The target is phosphoglycerate mutase from an Acidobacteriota bacterium.

Target sequence: MIYLIRHGQTAGNAERVVQAPDTPLSAHGSRQAERLGARLADAGLTRIIASDYPRARQTAAALAPDRTVPLEVTPLLRERDLGQLRGRPYAEVEHQFYGPEHDPPGGETWDLFRERVAAAWAHIGASADAGSATVAVVTHGLVCRALAEFHLALEPGESAPAWFPNASVTHIDPTPPWTLRLAASVSHLADL

Starting minibinder sequence: SEDFSEEEIRELKREFYQIMEMAAASGQPDPEMIEIAEEMEDSGDDPEVLRAIRRFLFRKMID

Structure prediction before any mutation:
Amino acid sequence: MIYLIRHGQTAGNAERVVQAPDTPLSAHGSRQAERLGARLADAGLTRIIASDYPRARQTAAALAPDRTVPLEVTPLLRERDLGQLRGRPYAEVEHQFYGPEHDPPGGETWDLFRERVAAAWAHIGASADAGSATVAVVTHGLVCRALAEFHLALEPGESAPAWFPNASVTHIDPTPPWTLRLAASVSHLADL
Amino acid sequence: SEDFSEEEIRELKREFYQIMEMAAASGQPDPEMIEIAEEMEDSGDDPEVLRAIRRFLFRKMID
């Protein structure tokens, strides 16, 4: 099984500001990560692969309290680099986002971002397909969406999820065609 | 004022309705989403409503 996870809430998510790379989890985000750890405690995780950004690393740490599960961090799982748009309020930048030729100064075009996500998925898929692996993948909102749109198989009649809540869990078959079995579950967060 | 193409309007609405369905299925209400849904019912193609949807979708997806 592959468990796809978006990191817990940050102050940038709560305040609606494009986040810098070093933005940590909020207090609420840390509680979400604890609930996520409890949910996956009996999942038999053999490996964790996370974005190297602190918010993803903090979330991933909750999945392996005593460092009992190997943790790999990688820049391949970083959120789309919005370059000079970082630190700006969402209301100032969101209109640029929806164009297919969106090219944030100092950041990634959609094409460059999608190429990087494809490379991340190739690495994850190879790790999960290598026998009895149970892999947790901790990443960001746009990465989750790109994976679901371009790399996962959907059950008949299903659409790719438009939304992956902070600290949500998505279940994916660990072999091609990587069928999405449970989309963006937040059942572990119901009381937060 | 900003003009939205018919394709842009269709995509914004499609994604917004999908998030509404996901929120209902998971018991995750969002006051902003509920307010936008009411405004869509009254003025679905109003550019201000479409901009509110776009901001909402951005907030849900980014980072």

All structures and outcomes here are computed predictions, and no affinity has been measured.

## Variant 1: I19L and M61W

In helix 1 of the starting binder, the initial reference, I19 rests on target A162 and W163. In helix 3, M61 contacts target Y98 and R145, with a backbone hydrogen bond to L142. The variant comes out behind in the prediction. The model cannot place it reliably, so contacts offer no explanation, though tryptophan may be too bulky here.

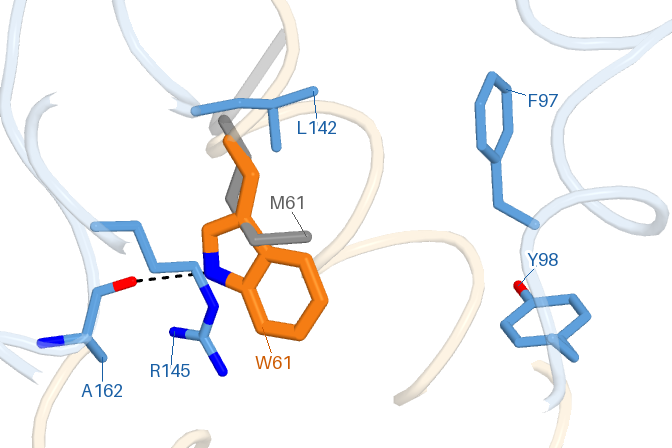
M61W near target L142 and R145, with the old side chain gray, the new one orange and target residues blue. These views use one predicted model apiece and draw its polar contacts as dashes; the text goes by what most predictions agree on, which may be fewer bonds.

## Variant 2: R54K and I62V

Binder R54, in helix 3, forms a salt bridge with target E94 and touches H95 and Y98. I62, in the C-terminal tail, lies against target L82, Y90 and L142. Predicted affinity is lower. K54 retains only Y98, and the shorter valine no longer reaches L82 or L142. Either the lost charge pair or the thinner hydrophobic packing could be responsible.

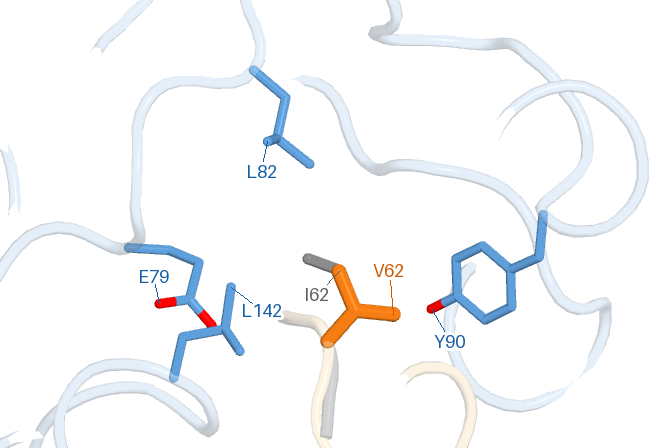
I62V with target L82, Y90 and L142.

## Variant 3: E15G and R59E

Binder E15, in helix 1, pairs with target R145 and touches A162. R59, in helix 3, contacts target Y90 and sits close to the like-charged R16. This variant is predicted to bind worse. E59 gains a salt bridge with R16, but G15 gives up the one with R145. That loss, perhaps with glycine's tendency to loosen a helix, may outweigh the gain.

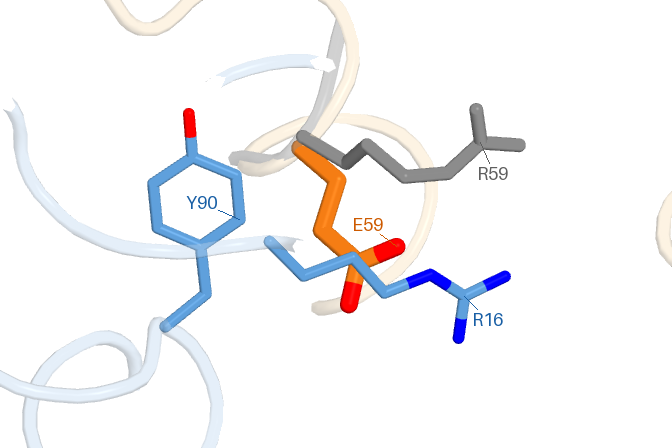
R59E beside target R16 and Y90.

## Variant 4: I19V and M61N

The reference still has I19 on target A162 and W163, and M61 against target Y98 and R145. By the model, the variant is more likely to bind, and it becomes the reference. V19 keeps the same partners. N61 preserves the backbone bond to L142, fits against G141, R145 and W163, and hydrogen-bonds to the backbone of A162 and F164. A short amide satisfying exposed target backbone is a plausible reason, although valine may also contribute.

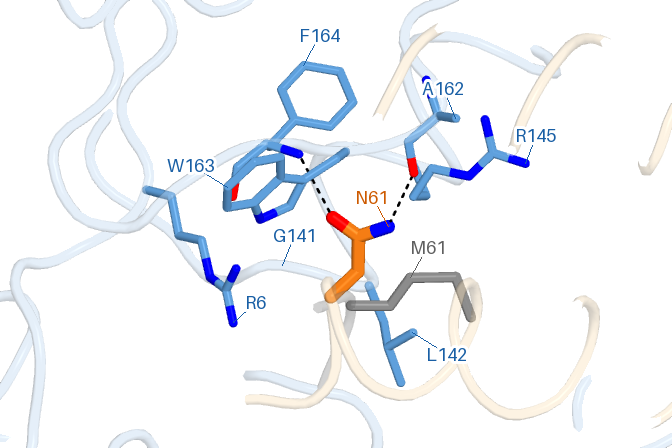
M61N among target G141, L142, R145, A162, W163 and F164.

## Variant 5: Q18T and A23V

Both binder positions are in helix 1. Q18 touches target P161 and hydrogen-bonds to the backbone of A162, while A23 only grazes target W163. The pair falls behind in the prediction. T18 touches A162 without the hydrogen bond, and V23 adds no firm contact. Threonine is probably too short to stand in for glutamine.

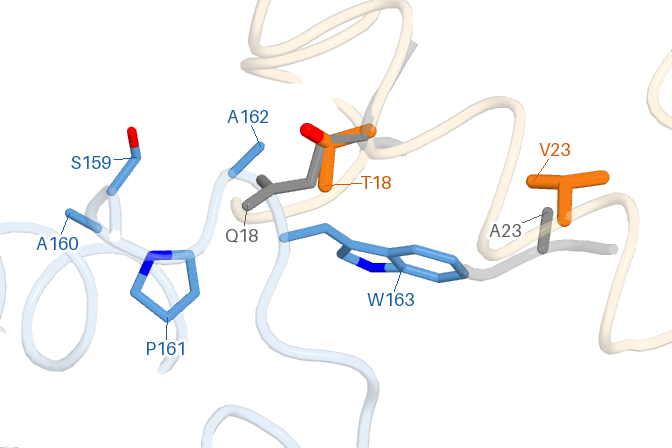
Q18T and A23V along the target stretch from S159 to W163.

## Variant 6: F58R and N61V

Binder F58, in helix 3, nestles among target F97, W110 and L142, and N61 bonds to the target backbone. Predicted affinity is far lower. The binder shifts, leaving R58 against Y98 and V61 against R145 alone. Arginine is a poor match for a hydrophobic patch and valine has no side-chain hydrogen bonds to offer, so both may do harm.

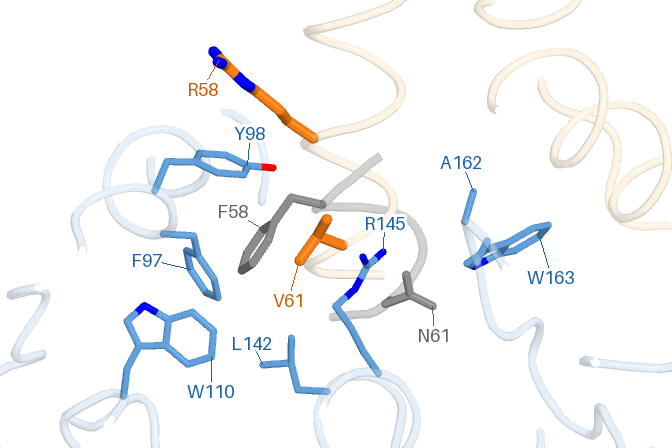
N61V and F58R with target F97, Y98, W110, L142, R145 and W163.

## Variant 7: R54H and N61T

In the current reference, binder R54 leans on target Y98, and N61 bonds to target L142, A162 and F164. The variant is predicted to bind much worse. H54 keeps Y98 and adds F97, whereas T61 touches L142 and R145 but makes none of asparagine's hydrogen bonds. Position 61 is the likelier cause, suggesting that being small and polar is not enough there.

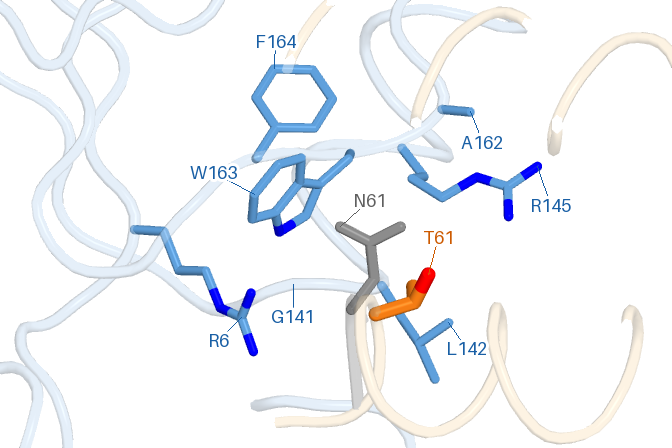
N61T near target L142, R145, A162 and F164.

## Variant 8: E15Y and V19I

Binder E15 holds the salt bridge to target R145, and V19 sits on target A162 and W163. The model makes this variant less likely to bind. I19 has the same partners as valine, while Y15 keeps only A162. The missing charge pair is the clearest suspect, as with glycine, though the return to isoleucine may also cost something.

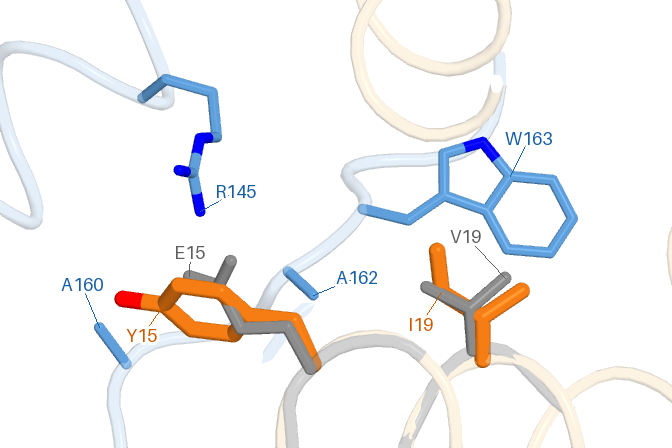
E15Y and V19I facing target R145, A162 and W163.

## Variant 9: V19L and E32T

Binder V19 contacts target A162 and W163, and E32, in helix 2, forms a salt bridge with target R16. The reference stays ahead in the prediction. L19 touches W163 but not A162, and T32 has no lasting partner. A poorer fit for leucine and the loss of an acid near R16 are both reasonable explanations.

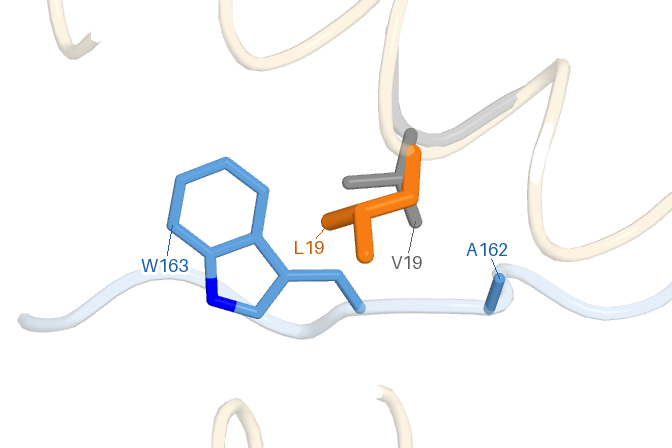
V19L beside target A162 and W163.

## Variant 10: S26Y and P29Y

Binder S26, late in helix 1, just brushes target V186. P29, in the following loop, has no consistent target contact. Predicted affinity is higher, and both replacements carry forward into the reference. Y26 lies on V186 and hydrogen-bonds to the backbone of A184, while Y29 finds no stable partner. The gain probably comes from the long aromatic side chain at 26 extending the interface.

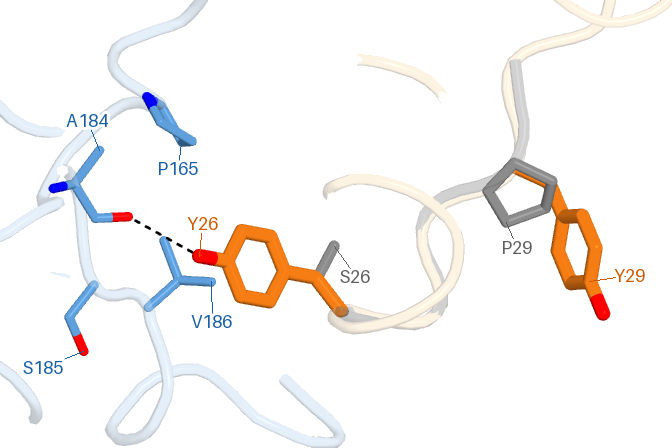
S26Y and P29Y with target P165, A184, S185 and V186.

## Variant 11: E32Y and K60D

Binder E32 pairs with target R16. K60, in helix 3, lies on target W163 and bonds through its backbone to R6. The variant comes out far behind in the prediction. It has no dependable placement, so contacts cannot say why. On chemical grounds, tyrosine cannot form the salt bridge, and aspartate lacks the long chain that lysine lays against tryptophan.

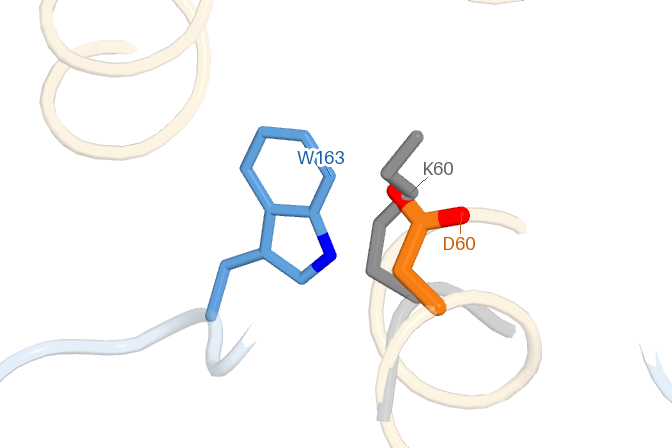
K60D next to target W163.

## Variant 12: E15K and D30N

Binder E15 pairs with target R145, and D30, in the loop after helix 1, pairs with target R16. Binding is predicted to be much weaker. K15 retains only A162, N30 scarcely meets R16, and binder N61 loses its contact with R145. Both salt bridges are gone, and a positive charge near R145 probably adds repulsion.

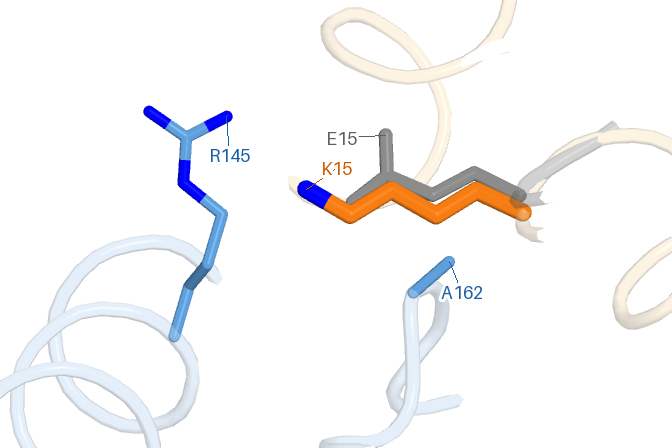
E15K with target R145 and A162.

## Variant 13: N61Q and I62L

Binder N61 bonds to target L142, A162 and F164. I62 contacts target L82, Y90 and F97, with backbone bonds to R6 and N13. By the model, the variant is far less likely to bind. Q61 keeps the L142 and A162 bonds but loses F164 and the fit against G141, R145 and W163. L62 trades F97 for L142 and drops the N13 bond. Both replacements are conservative, which suggests that this site is sensitive to exact length and branching.

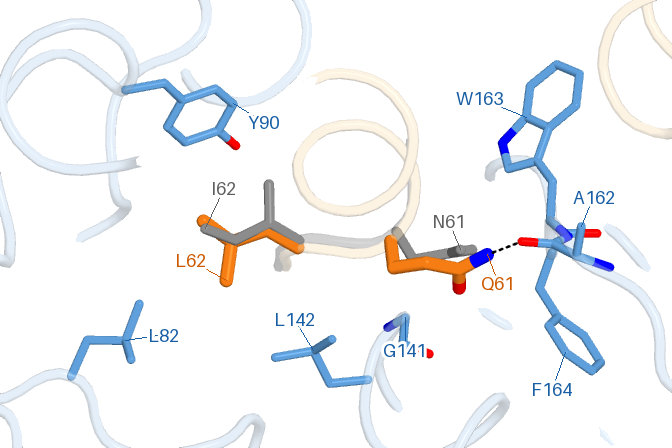
I62L and N61Q among target L82, Y90, L142, A162, W163 and F164.

## Variant 14: R14N and Y26V

In helix 1 of the binder, R14 hydrogen-bonds to target S159, and Y26 reaches target V186 and the backbone of A184. Predicted affinity drops sharply. N14 has no persistent contact, and V26 keeps V186 but cannot bond to A184. Shorter side chains probably loosen the helix's hold at both points, and their shares cannot be separated.

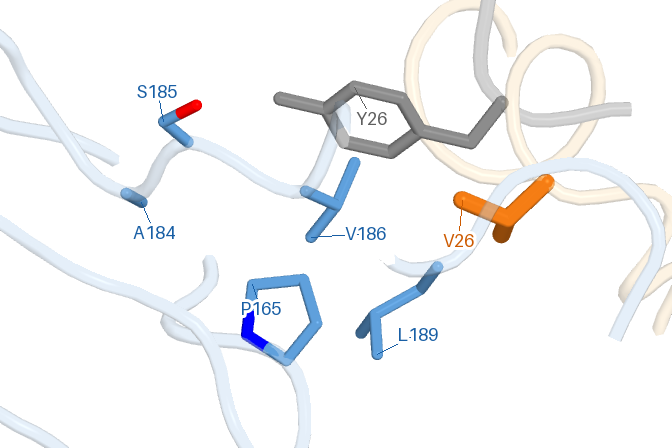
Y26V near target P165, A184, V186 and L189.

## Variant 15: F58P and D63K

Binder F58 contacts target F97, Y98, W110 and L142. The C-terminal D63 forms a salt bridge with target R55 and hydrogen-bonds to H7, Q19 and E79. The variant is predicted to bind far worse. The model settles on no trustworthy arrangement, leaving only chemical inference. Proline removes the aromatic ring and may disrupt helix 3, while lysine reverses the charge facing target R55.

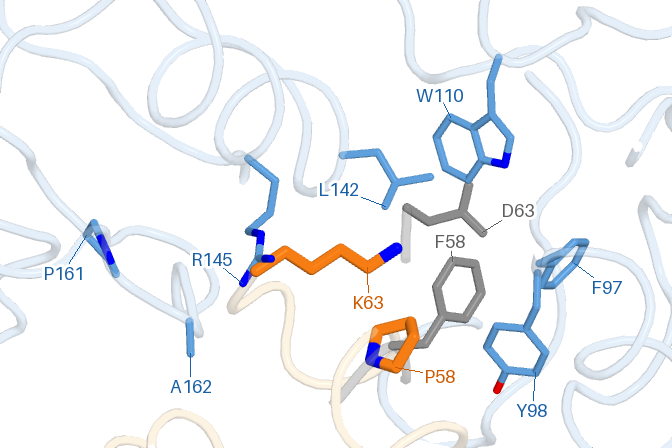
D63K and F58P, with the variant laid onto the reference pose near target F97, Y98, W110 and L142.

## Variant 16: L57I and R59L

In helix 3 of the binder, L57 has no regular target partner. R59 touches target Y90 and pairs with E94, but lies near the positive R16. The variant comes out ahead in the prediction and becomes the reference. I57 reaches target A162, L59 keeps Y90, and binder N61 gains a backbone bond to target R6. Added packing and relief of repulsion may outweigh the lost salt bridges from binder R59 and D30.

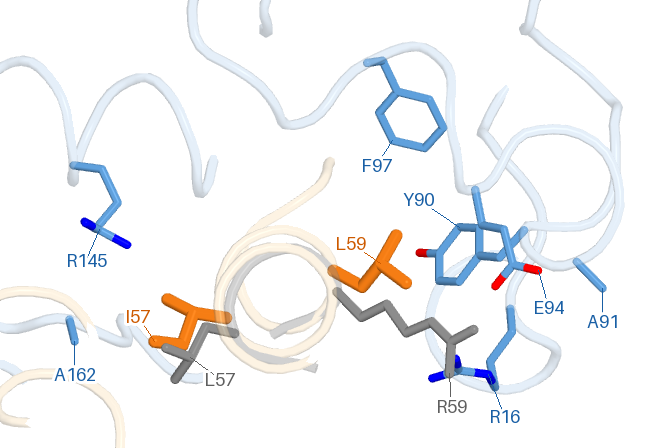
R59L and L57I with target R16, Y90, E94 and A162.

## What the predictions favor

Variant 16 is the best design overall and is predicted to bind far better than the start. It carries I19V, S26Y, P29Y, L57I, R59L and M61N.

Final sequence: SEDFSEEEIRELKREFYQVMEMAAAYGQYDPEMIEIAEEMEDSGDDPEVLRAIRRFIFLKNID

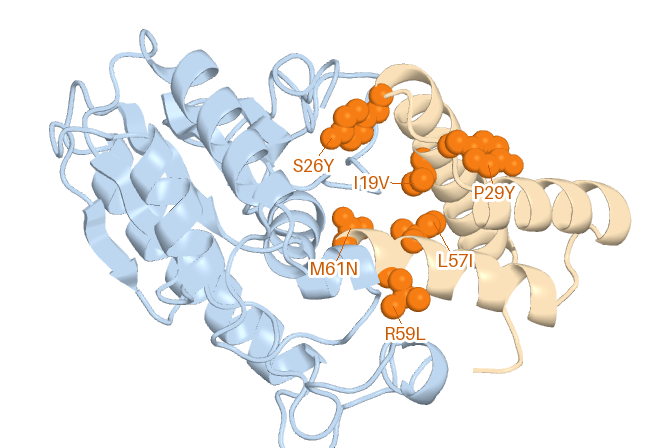
The final complex, with the target pale blue, the binder pale orange and side chains that differ from the start as orange spheres.

Replacements were always paired, so individual preferences are inferences. At the binder's C-terminal end, the predictions favor an aromatic F58 against target F97, Y98, W110 and L142, and the short amide of N61 bonding to the backbone of target A162 and F164. They also favor a hydrophobic I62 on target L82, Y90 and F97, and an acidic D63 facing target R55. Nearby, nonpolar I57 and L59 suit target A162 and Y90, and the long chain of K60 suits target W163.

Along binder helix 1, the model prefers an acid at 15 for target R145, long polar R14 and Q18 for the target's S159 to A162 stretch, and a compact V19 on target A162 and W163. A large aromatic Y26 finally spans target W163, P165, V186 and L189. In helix 2, E32 supplies an acid for target R16.

The predictions argue against removing or reversing these charge pairs, shortening the side chains at 14, 18 or 26, and putting arginine or proline at 58. They also disfavor replacing N61 or I62, even with close chemical relatives.